Scientist: The target is a DUF4224 domain-containing protein: MYLTAEQLSELTGLRPNQRAAIRRWLASRGWVFTTSATGFPQVLTRYHDARMMGQIAASQEQAAEIEPNYGAFAK

The starting antibody Fv, numbered sequentially along its heavy (H:) and light (L:) chains, is: VH: EVQLQQSGTVLARPGASVKMSCKASGYTFTDYEIHWVKQRPGQGLEWIGTIDMEEVEISYNQKFKGKAKLTAVTSASTAYMEVSSLTNEDSAVYYCTRNGSGGPNALDYWGQGTSVTVSS VL: DVLMTQTPLSLPVSLGDQASISCRSSQSLGKSKGNIFLEWYLQKPGQSPKLLIYKVSNRFSGVPDRFSGSGSGTDFTLKISRVEAEDLGVYYCFQGYVQDTFGGGTKLEIK

The predicted pose of the binder on its target:
Amino acid sequence: MYLTAEQLSELTGLRPNQRAAIRRWLASRGWVFTTSATGFPQVLTRYHDARMMGQIAASQEQAAEIEPNYGAFAK
Amino acid sequence: EVQLQQSGTVLARPGASVKMSCKASGYTFTDYEIHWVKQRPGQGLEWIGTIDMEEVEISYNQKFKGKAKLTAVTSASTAYMEVSSLTNEDSAVYYCTRNGSGGPNALDYWGQGTSVTVSS
Amino acid sequence: DVLMTQTPLSLPVSLGDQASISCRSSQSLGKSKGNIFLEWYLQKPGQSPKLLIYKVSNRFSGVPDRFSGSGSGTDFTLKISRVEAEDLGVYYCFQGYVQDTFGGGTKLEIK
């Protein structure tokens, strides 16, 4: 089962018909999704639920970390 | 700051086409959608369609499919609308407006409008 | 398509009055509180429309707090607590949930 347009709208705060904007929102935050022939983003409900419960990390959630004597640029 | 500058008044004959422009400044053009809205003299607002600038993805009000054509030149931060097969019913002010998808996700800035008059 | 019906078509007021404008949609504009795509715009004579309220009740930047929006389901209201001369013009509701649609407009004018 994929999230509905309404569920994606609830997740992203974007309008249900803003397909391109929803794809950008998902991609920029490391969501895994496919795209339908009409351009609509397809996110599995089970994947969404697992990620929201902290069971799956974002694909680009890597943080950088190294420390010096004054303050460090955190990763 | 955010500005949508539209092209000037057009006087056209029935059966002709008109192409109007909407030049954006003060923001990253490809991060936003451009919407087009029609207003006949003394009448309300009517949504024509939307163009997403990053993907150049277009949605039309079914009423305007085949009548209006939305395009853009992203390197010039300019959206275009062409209205074809003009009749008296096409005499209107046409607005471009952007969707502030990162903020209110609403039509937060509007162009000044392009007046089109179709006369026989 | 979603039909947006505004009432009244014309609303004569005295300065300082409270004004109330109704917008009704032919179908629900979303189910989640805070994610209902209902907006209000003001068009003053000779000007482009300006955003007042988005997502039912959020005032856009620079909009005075005498403007408030409310509603849910299919019924929405814009209220102006004390009408000022600068508030006169035509008010439009707008839905962006299922293909974008404007209401027919409500003219706020001096009695």

Colleague: All structures and outcomes here are model predictions, so experiments could disagree.

Scientist: H:N99 grazes target R15 and Q18, L:F37 packs against G13 through P16, and L:G96's backbone hydrogen-bonds to R15. Is H:N99D/L:F37Y/L:G96S favourable?

Colleague: No, it is predicted to be unfavourable. The variant cannot be placed reliably, so contacts offer no explanation.

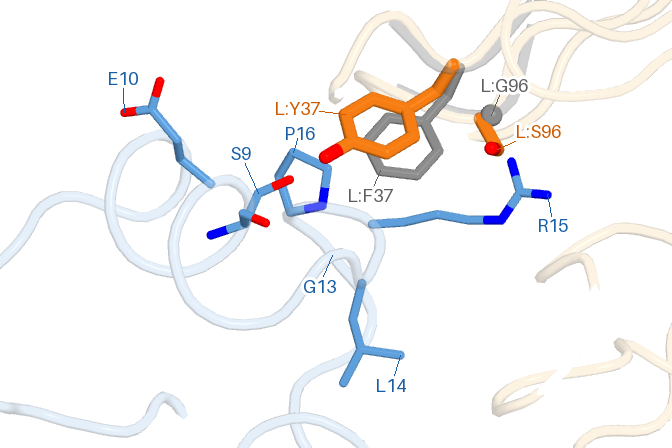
L:F37Y/L:G96S overlaid on the earlier pose near target G13 through P16, with old side chains gray, new ones orange and target residues blue. Throughout, dashed lines are the polar contacts of just the one model drawn; the description keeps to bonds found in a majority of the models.

Scientist: Neither H:Y32 in CDR-H1 nor L:V98 in CDR-L3 steadily touches the target. Does H:Y32D/L:V98Y reduce binding?

Colleague: No, predicted binding increases, making this the best design so far. L:Y98's backbone hydrogen-bonds to target N17, while H:N99 bonds to R15 and L:N35 to E10. H:D32 makes no steady contact, so subtle loop repositioning may be responsible.

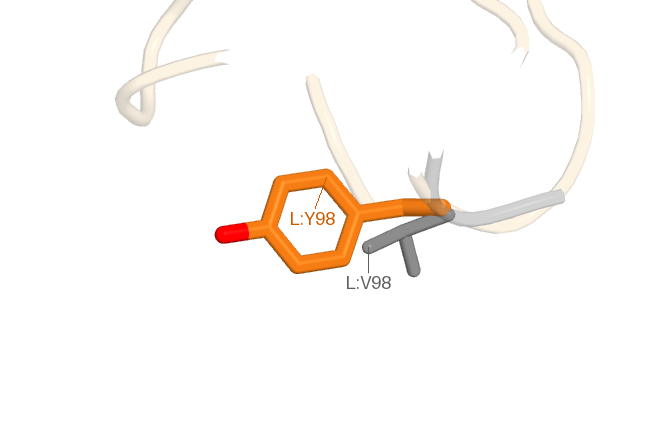
L:V98Y, with no target residue close enough to draw.

Scientist: H:D52 packs against target A20 and salt-bridges R24, L:S32 hydrogen-bonds to E10, and L:G96 skims R15 through N17. Does binding survive H:D52S/L:S32V/L:G96D intact?

Colleague: No, it weakens sharply in the model. No trustworthy pose emerges, though serine cannot form that salt bridge and valine has no hydroxyl to offer.

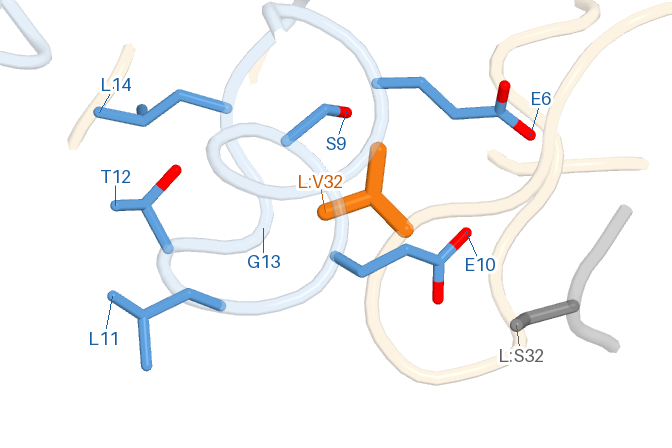
L:S32V overlaid on the earlier pose near target E6 and S9 through L14.

Scientist: H:N99 hydrogen-bonds to target R15, L:S32 bonds to E10, and L:E39 salt-bridges R15. What happens with H:N99S/L:S32D/L:E39R?

Colleague: Predicted binding drops steeply. H:S99 keeps its bond, but L:D32 loses contact and L:R39 puts positive charge beside R15. Repulsion probably outweighs a new bridge from H:E33 to R15.

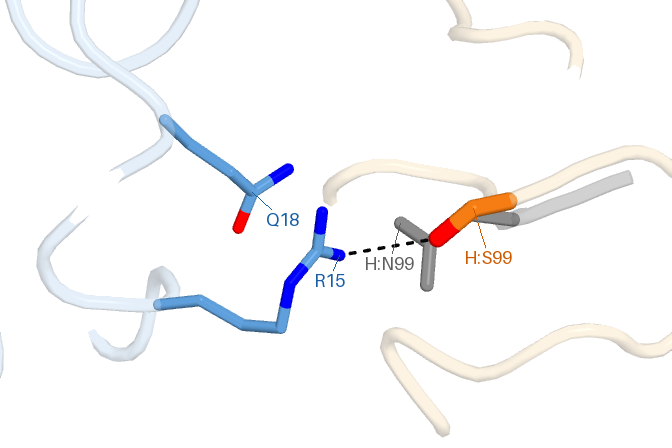
H:N99S with target R15 and Q18.

Scientist: L:F37 in CDR-L1 covers target G13 through P16, and L:G96 skims R15 through N17. Is L:F37Q/L:G96I favourable?

Colleague: No, the prediction is unfavourable. Both new residues only brush the target, and H:N99 and H:N105 lose hydrogen bonds to R15. Flexible, polar glutamine probably replaces the ring's flat surface poorly.

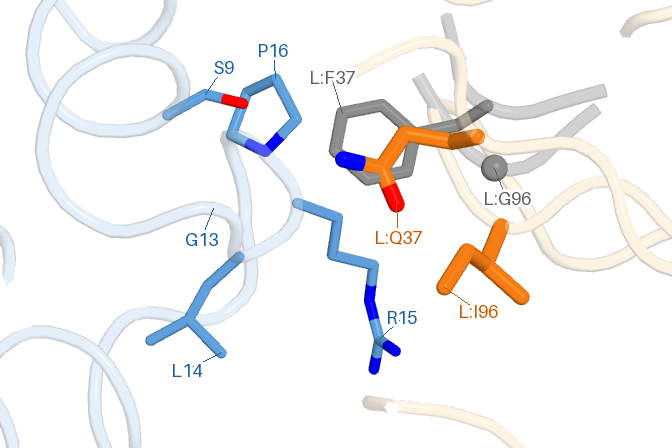
L:F37Q/L:G96I with target S9 and G13 through P16.

Scientist: H:F29 has no steady contact, H:E54 rests against target R24, and H:N99 hydrogen-bonds to R15. Does H:F29S/H:E54P/H:N99L reduce binding?

Colleague: No, modelled binding increases, and this becomes the best design so far. H:S29 stays off the target, H:P54 still meets R24, and H:L99 packs against R15 and Q18, perhaps exploiting their nonpolar stems. H:D31 and H:E55 gain salt bridges to R24, so credit cannot be assigned to one mutation.

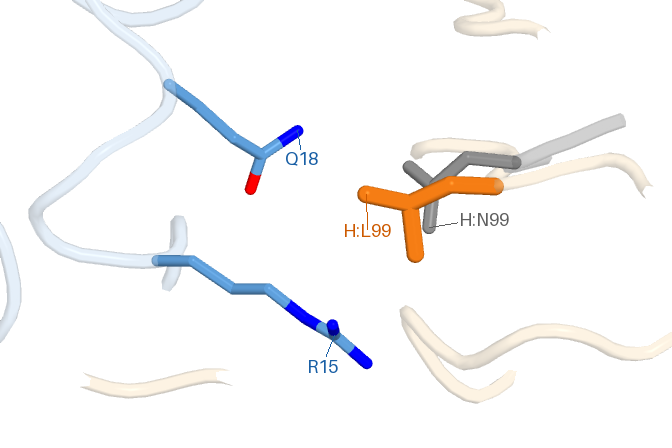
H:N99L with target R15 and Q18.

Scientist: L:K31 grazes target E6, while L:Y97 hydrogen-bonds to E6 and packs against it and P16. Does binding survive L:K31H/L:Y97Q intact?

Colleague: Yes, predicted binding is about unchanged, and the best design so far stays. Both positions lose E6, but L:Q97 still packs against P16, suggesting the E6 contacts are dispensable.

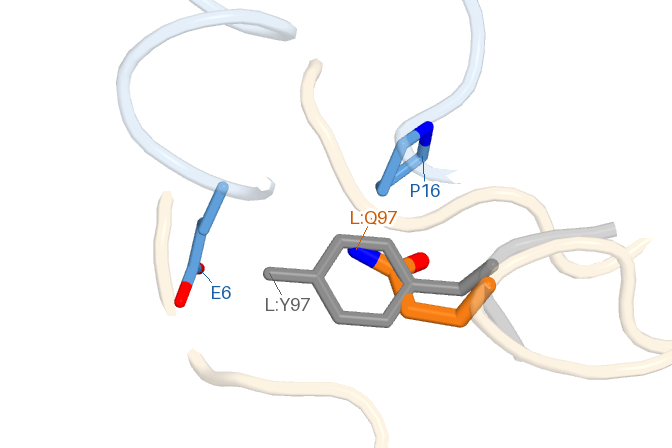
L:Y97Q with target E6 and P16.

Scientist: H:P54 meets target R24, H:A106 brushes R15, and L:F37 covers L14 through P16. What happens with H:P54Y/H:A106Q/L:F37Y?

Colleague: Computed binding falls a long way. The heavy positions keep their partners, while L:Y37 trades L14 packing for a hydrogen bond to S9. The larger side chains may fit awkwardly, but the contacts hardly explain so large a loss.

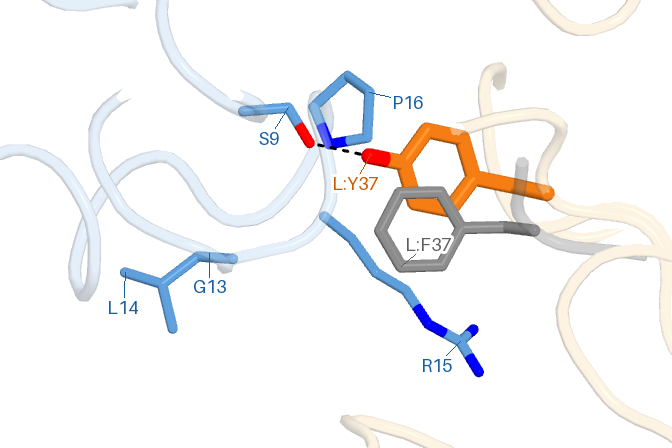
L:F37Y with target S9 and G13 through P16.

Scientist: H:D52 in CDR-H2 touches target A20 and bridges R24, L:K31 grazes E6, and L:Y97 holds E6 and P16. Is H:D52N/L:K31S/L:Y97F favourable?

Colleague: No, the model finds it unfavourable. L:S31 still grazes E6, and L:F97 keeps its packing without the hydrogen bond. Neutral H:N52 loses the bridge, a plausible cause, while H:P54 leaves R24 and H:E33 leaves Q18.

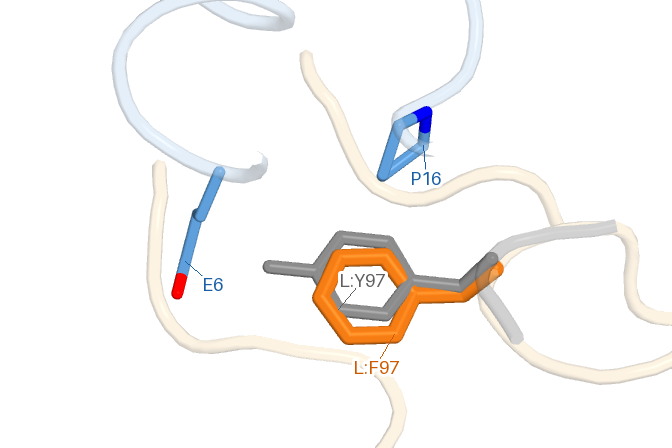
L:Y97F with target E6 and P16.

Scientist: H:P54 lies against target R24, and L:Y97 against E6 and P16. Does H:P54E/L:Y97D reduce binding?

Colleague: Yes, predicted binding is reduced. H:E54 still packs against R24, but L:D97 only skims P16, and hydrogen bonds to Q18 and S9 disappear elsewhere. Short, acidic aspartate probably suits neither proline packing nor the nearby E6.

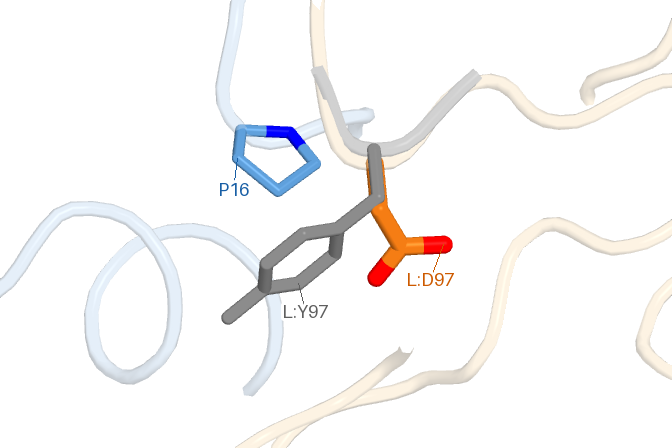
L:Y97D near target P16, with the old binder overlaid on the new pose.

Scientist: From those same contacts, does binding survive H:P54M/L:Y97R intact?

Colleague: No, it is expected to weaken. H:M54 keeps R24, and L:R97 salt-bridges E6 but leaves P16. The bridge may not repay that lost packing, or proline's rigidity may matter at H:54.

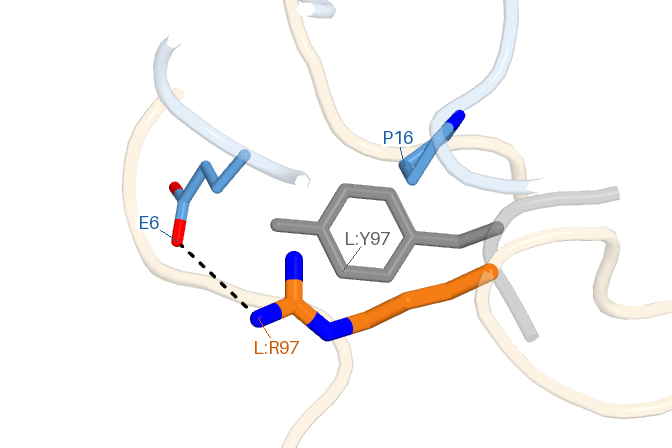
L:Y97R with target E6 and P16.

Scientist: H:N105 in CDR-H3 hydrogen-bonds to target G13's backbone and, through its own backbone, to R15. L:G30 brushes E6, and L:D100 bonds to N17. What happens with H:N105L/L:G30P/L:D100N?

Colleague: Predicted binding increases, and this is now the best design so far. H:L105 keeps the R15 bond and swaps G13 for packing against L14, while L:P30 loses contact and L:N100 only grazes R15 and N17. That hydrophobic contact may help, as may new hydrogen bonds from H:I58 to R19 and L:S32 to S9.

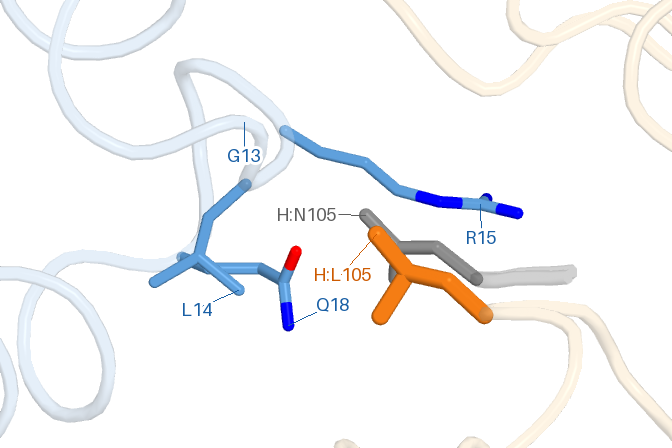
H:N105L with target G13, L14, R15 and Q18.

Scientist: H:L99 packs against target R15 and Q18, and H:L105 holds L14 and R15. L:K33 lies along E10 through G13, hydrogen-bonding to E10 and L11's backbone. Is H:L99Q/H:L105Y/L:K33T favourable?

Colleague: No, it is unfavourable in the predictions. H:Y105 keeps both contacts, H:Q99 loses Q18, and L:T33 loses L11 and T12. Threonine probably lacks lysine's reach across this helix end.

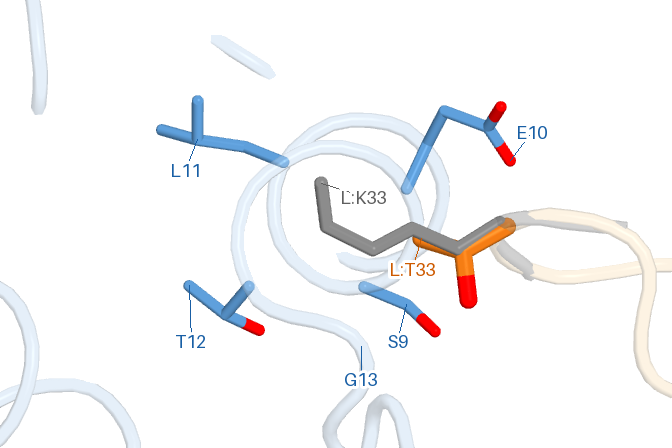
L:K33T with target S9 through G13.

Scientist: H:D52 touches target A20 and salt-bridges R24, while L:E39 bridges R15. Does H:D52Y/L:E39W reduce binding?

Colleague: Yes, the predicted reduction is large. H:Y52 keeps A20 and hydrogen-bonds to R24, and L:W39 packs against R15. Both arginines lose an acidic partner, which aromatic contact apparently cannot replace.

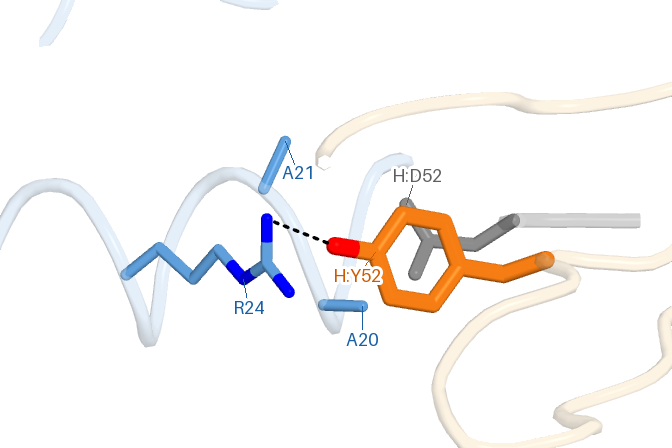
H:D52Y with target A20, A21 and R24.

Scientist: H:L99 meets target R15 and Q18, H:L105 holds L14 and R15, and L:Y98's backbone bonds to N17. Does binding survive H:L99Q/H:L105D/L:Y98I intact?

Colleague: Yes, modelled binding is about the same, so the best design so far remains. Contacts with Q18, L14 and N17 go, while both heavy positions retain R15. Neither leucine seems essential, and L:K33T or H:L105Y looks likelier than H:L99Q to explain the earlier decline.

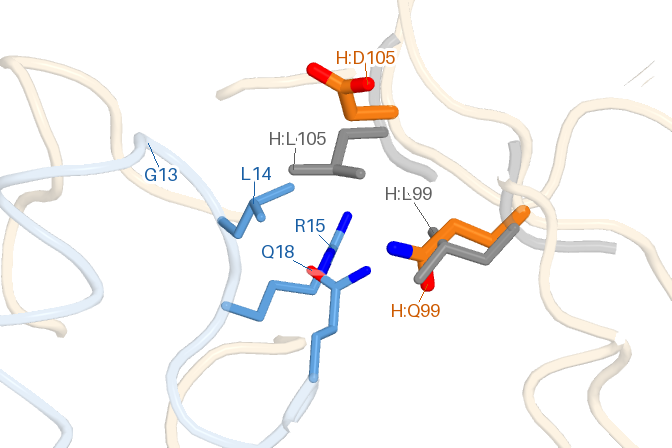
H:L105D/H:L99Q with target G13, L14, R15 and Q18.

Scientist: Which design is best overall?

Colleague: The one combining H:Y32D/L:V98Y, H:F29S/H:E54P/H:N99L and H:N105L/L:G30P/L:D100N. It is predicted to bind far better than the start, with moderate confidence in the interface.

Its sequence is: VH: EVQLQQSGTVLARPGASVKMSCKASGYTSTDDEIHWVKQRPGQGLEWIGTIDMPEVEISYNQKFKGKAKLTAVTSASTAYMEVSSLTNEDSAVYYCTRLGSGGPLALDYWGQGTSVTVSS VL: DVLMTQTPLSLPVSLGDQASISCRSSQSLPKSKGNIFLEWYLQKPGQSPKLLIYKVSNRFSGVPDRFSGSGSGTDFTLKISRVEAEDLGVYYCFQGYYQNTFGGGTKLEIK

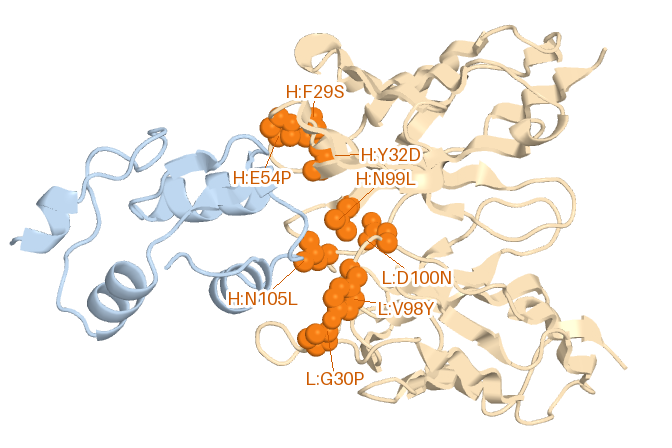
The final complex, with the target pale blue, the binder pale orange and side chains that differ from the start as orange spheres.

Scientist: What does this target want from a binder?

Colleague: Every step combines mutations, so individual preferences are inferences. The predictions chiefly favour acids facing the target's arginines: L:E39 at R15 and H:D52 with H:D31 at R24. H:E57, never varied, bridges R19 and R23.

Around the target's L14 to Q18 loop, they favour phenylalanine at L:37, glycine at L:96, a backbone bond from H:105 to R15, and tyrosine or glutamine at L:97 against P16. Leucines at H:99 and H:105 fit but appear replaceable. On either side, they favour proline at H:54 by R24, serine at L:32 by S9, and a long lysine at L:33 across E10 through G13.

They argue against removing the acid at H:52 or L:39, placing positive charge beside R15, replacing L:F37, or putting a charged residue at L:97.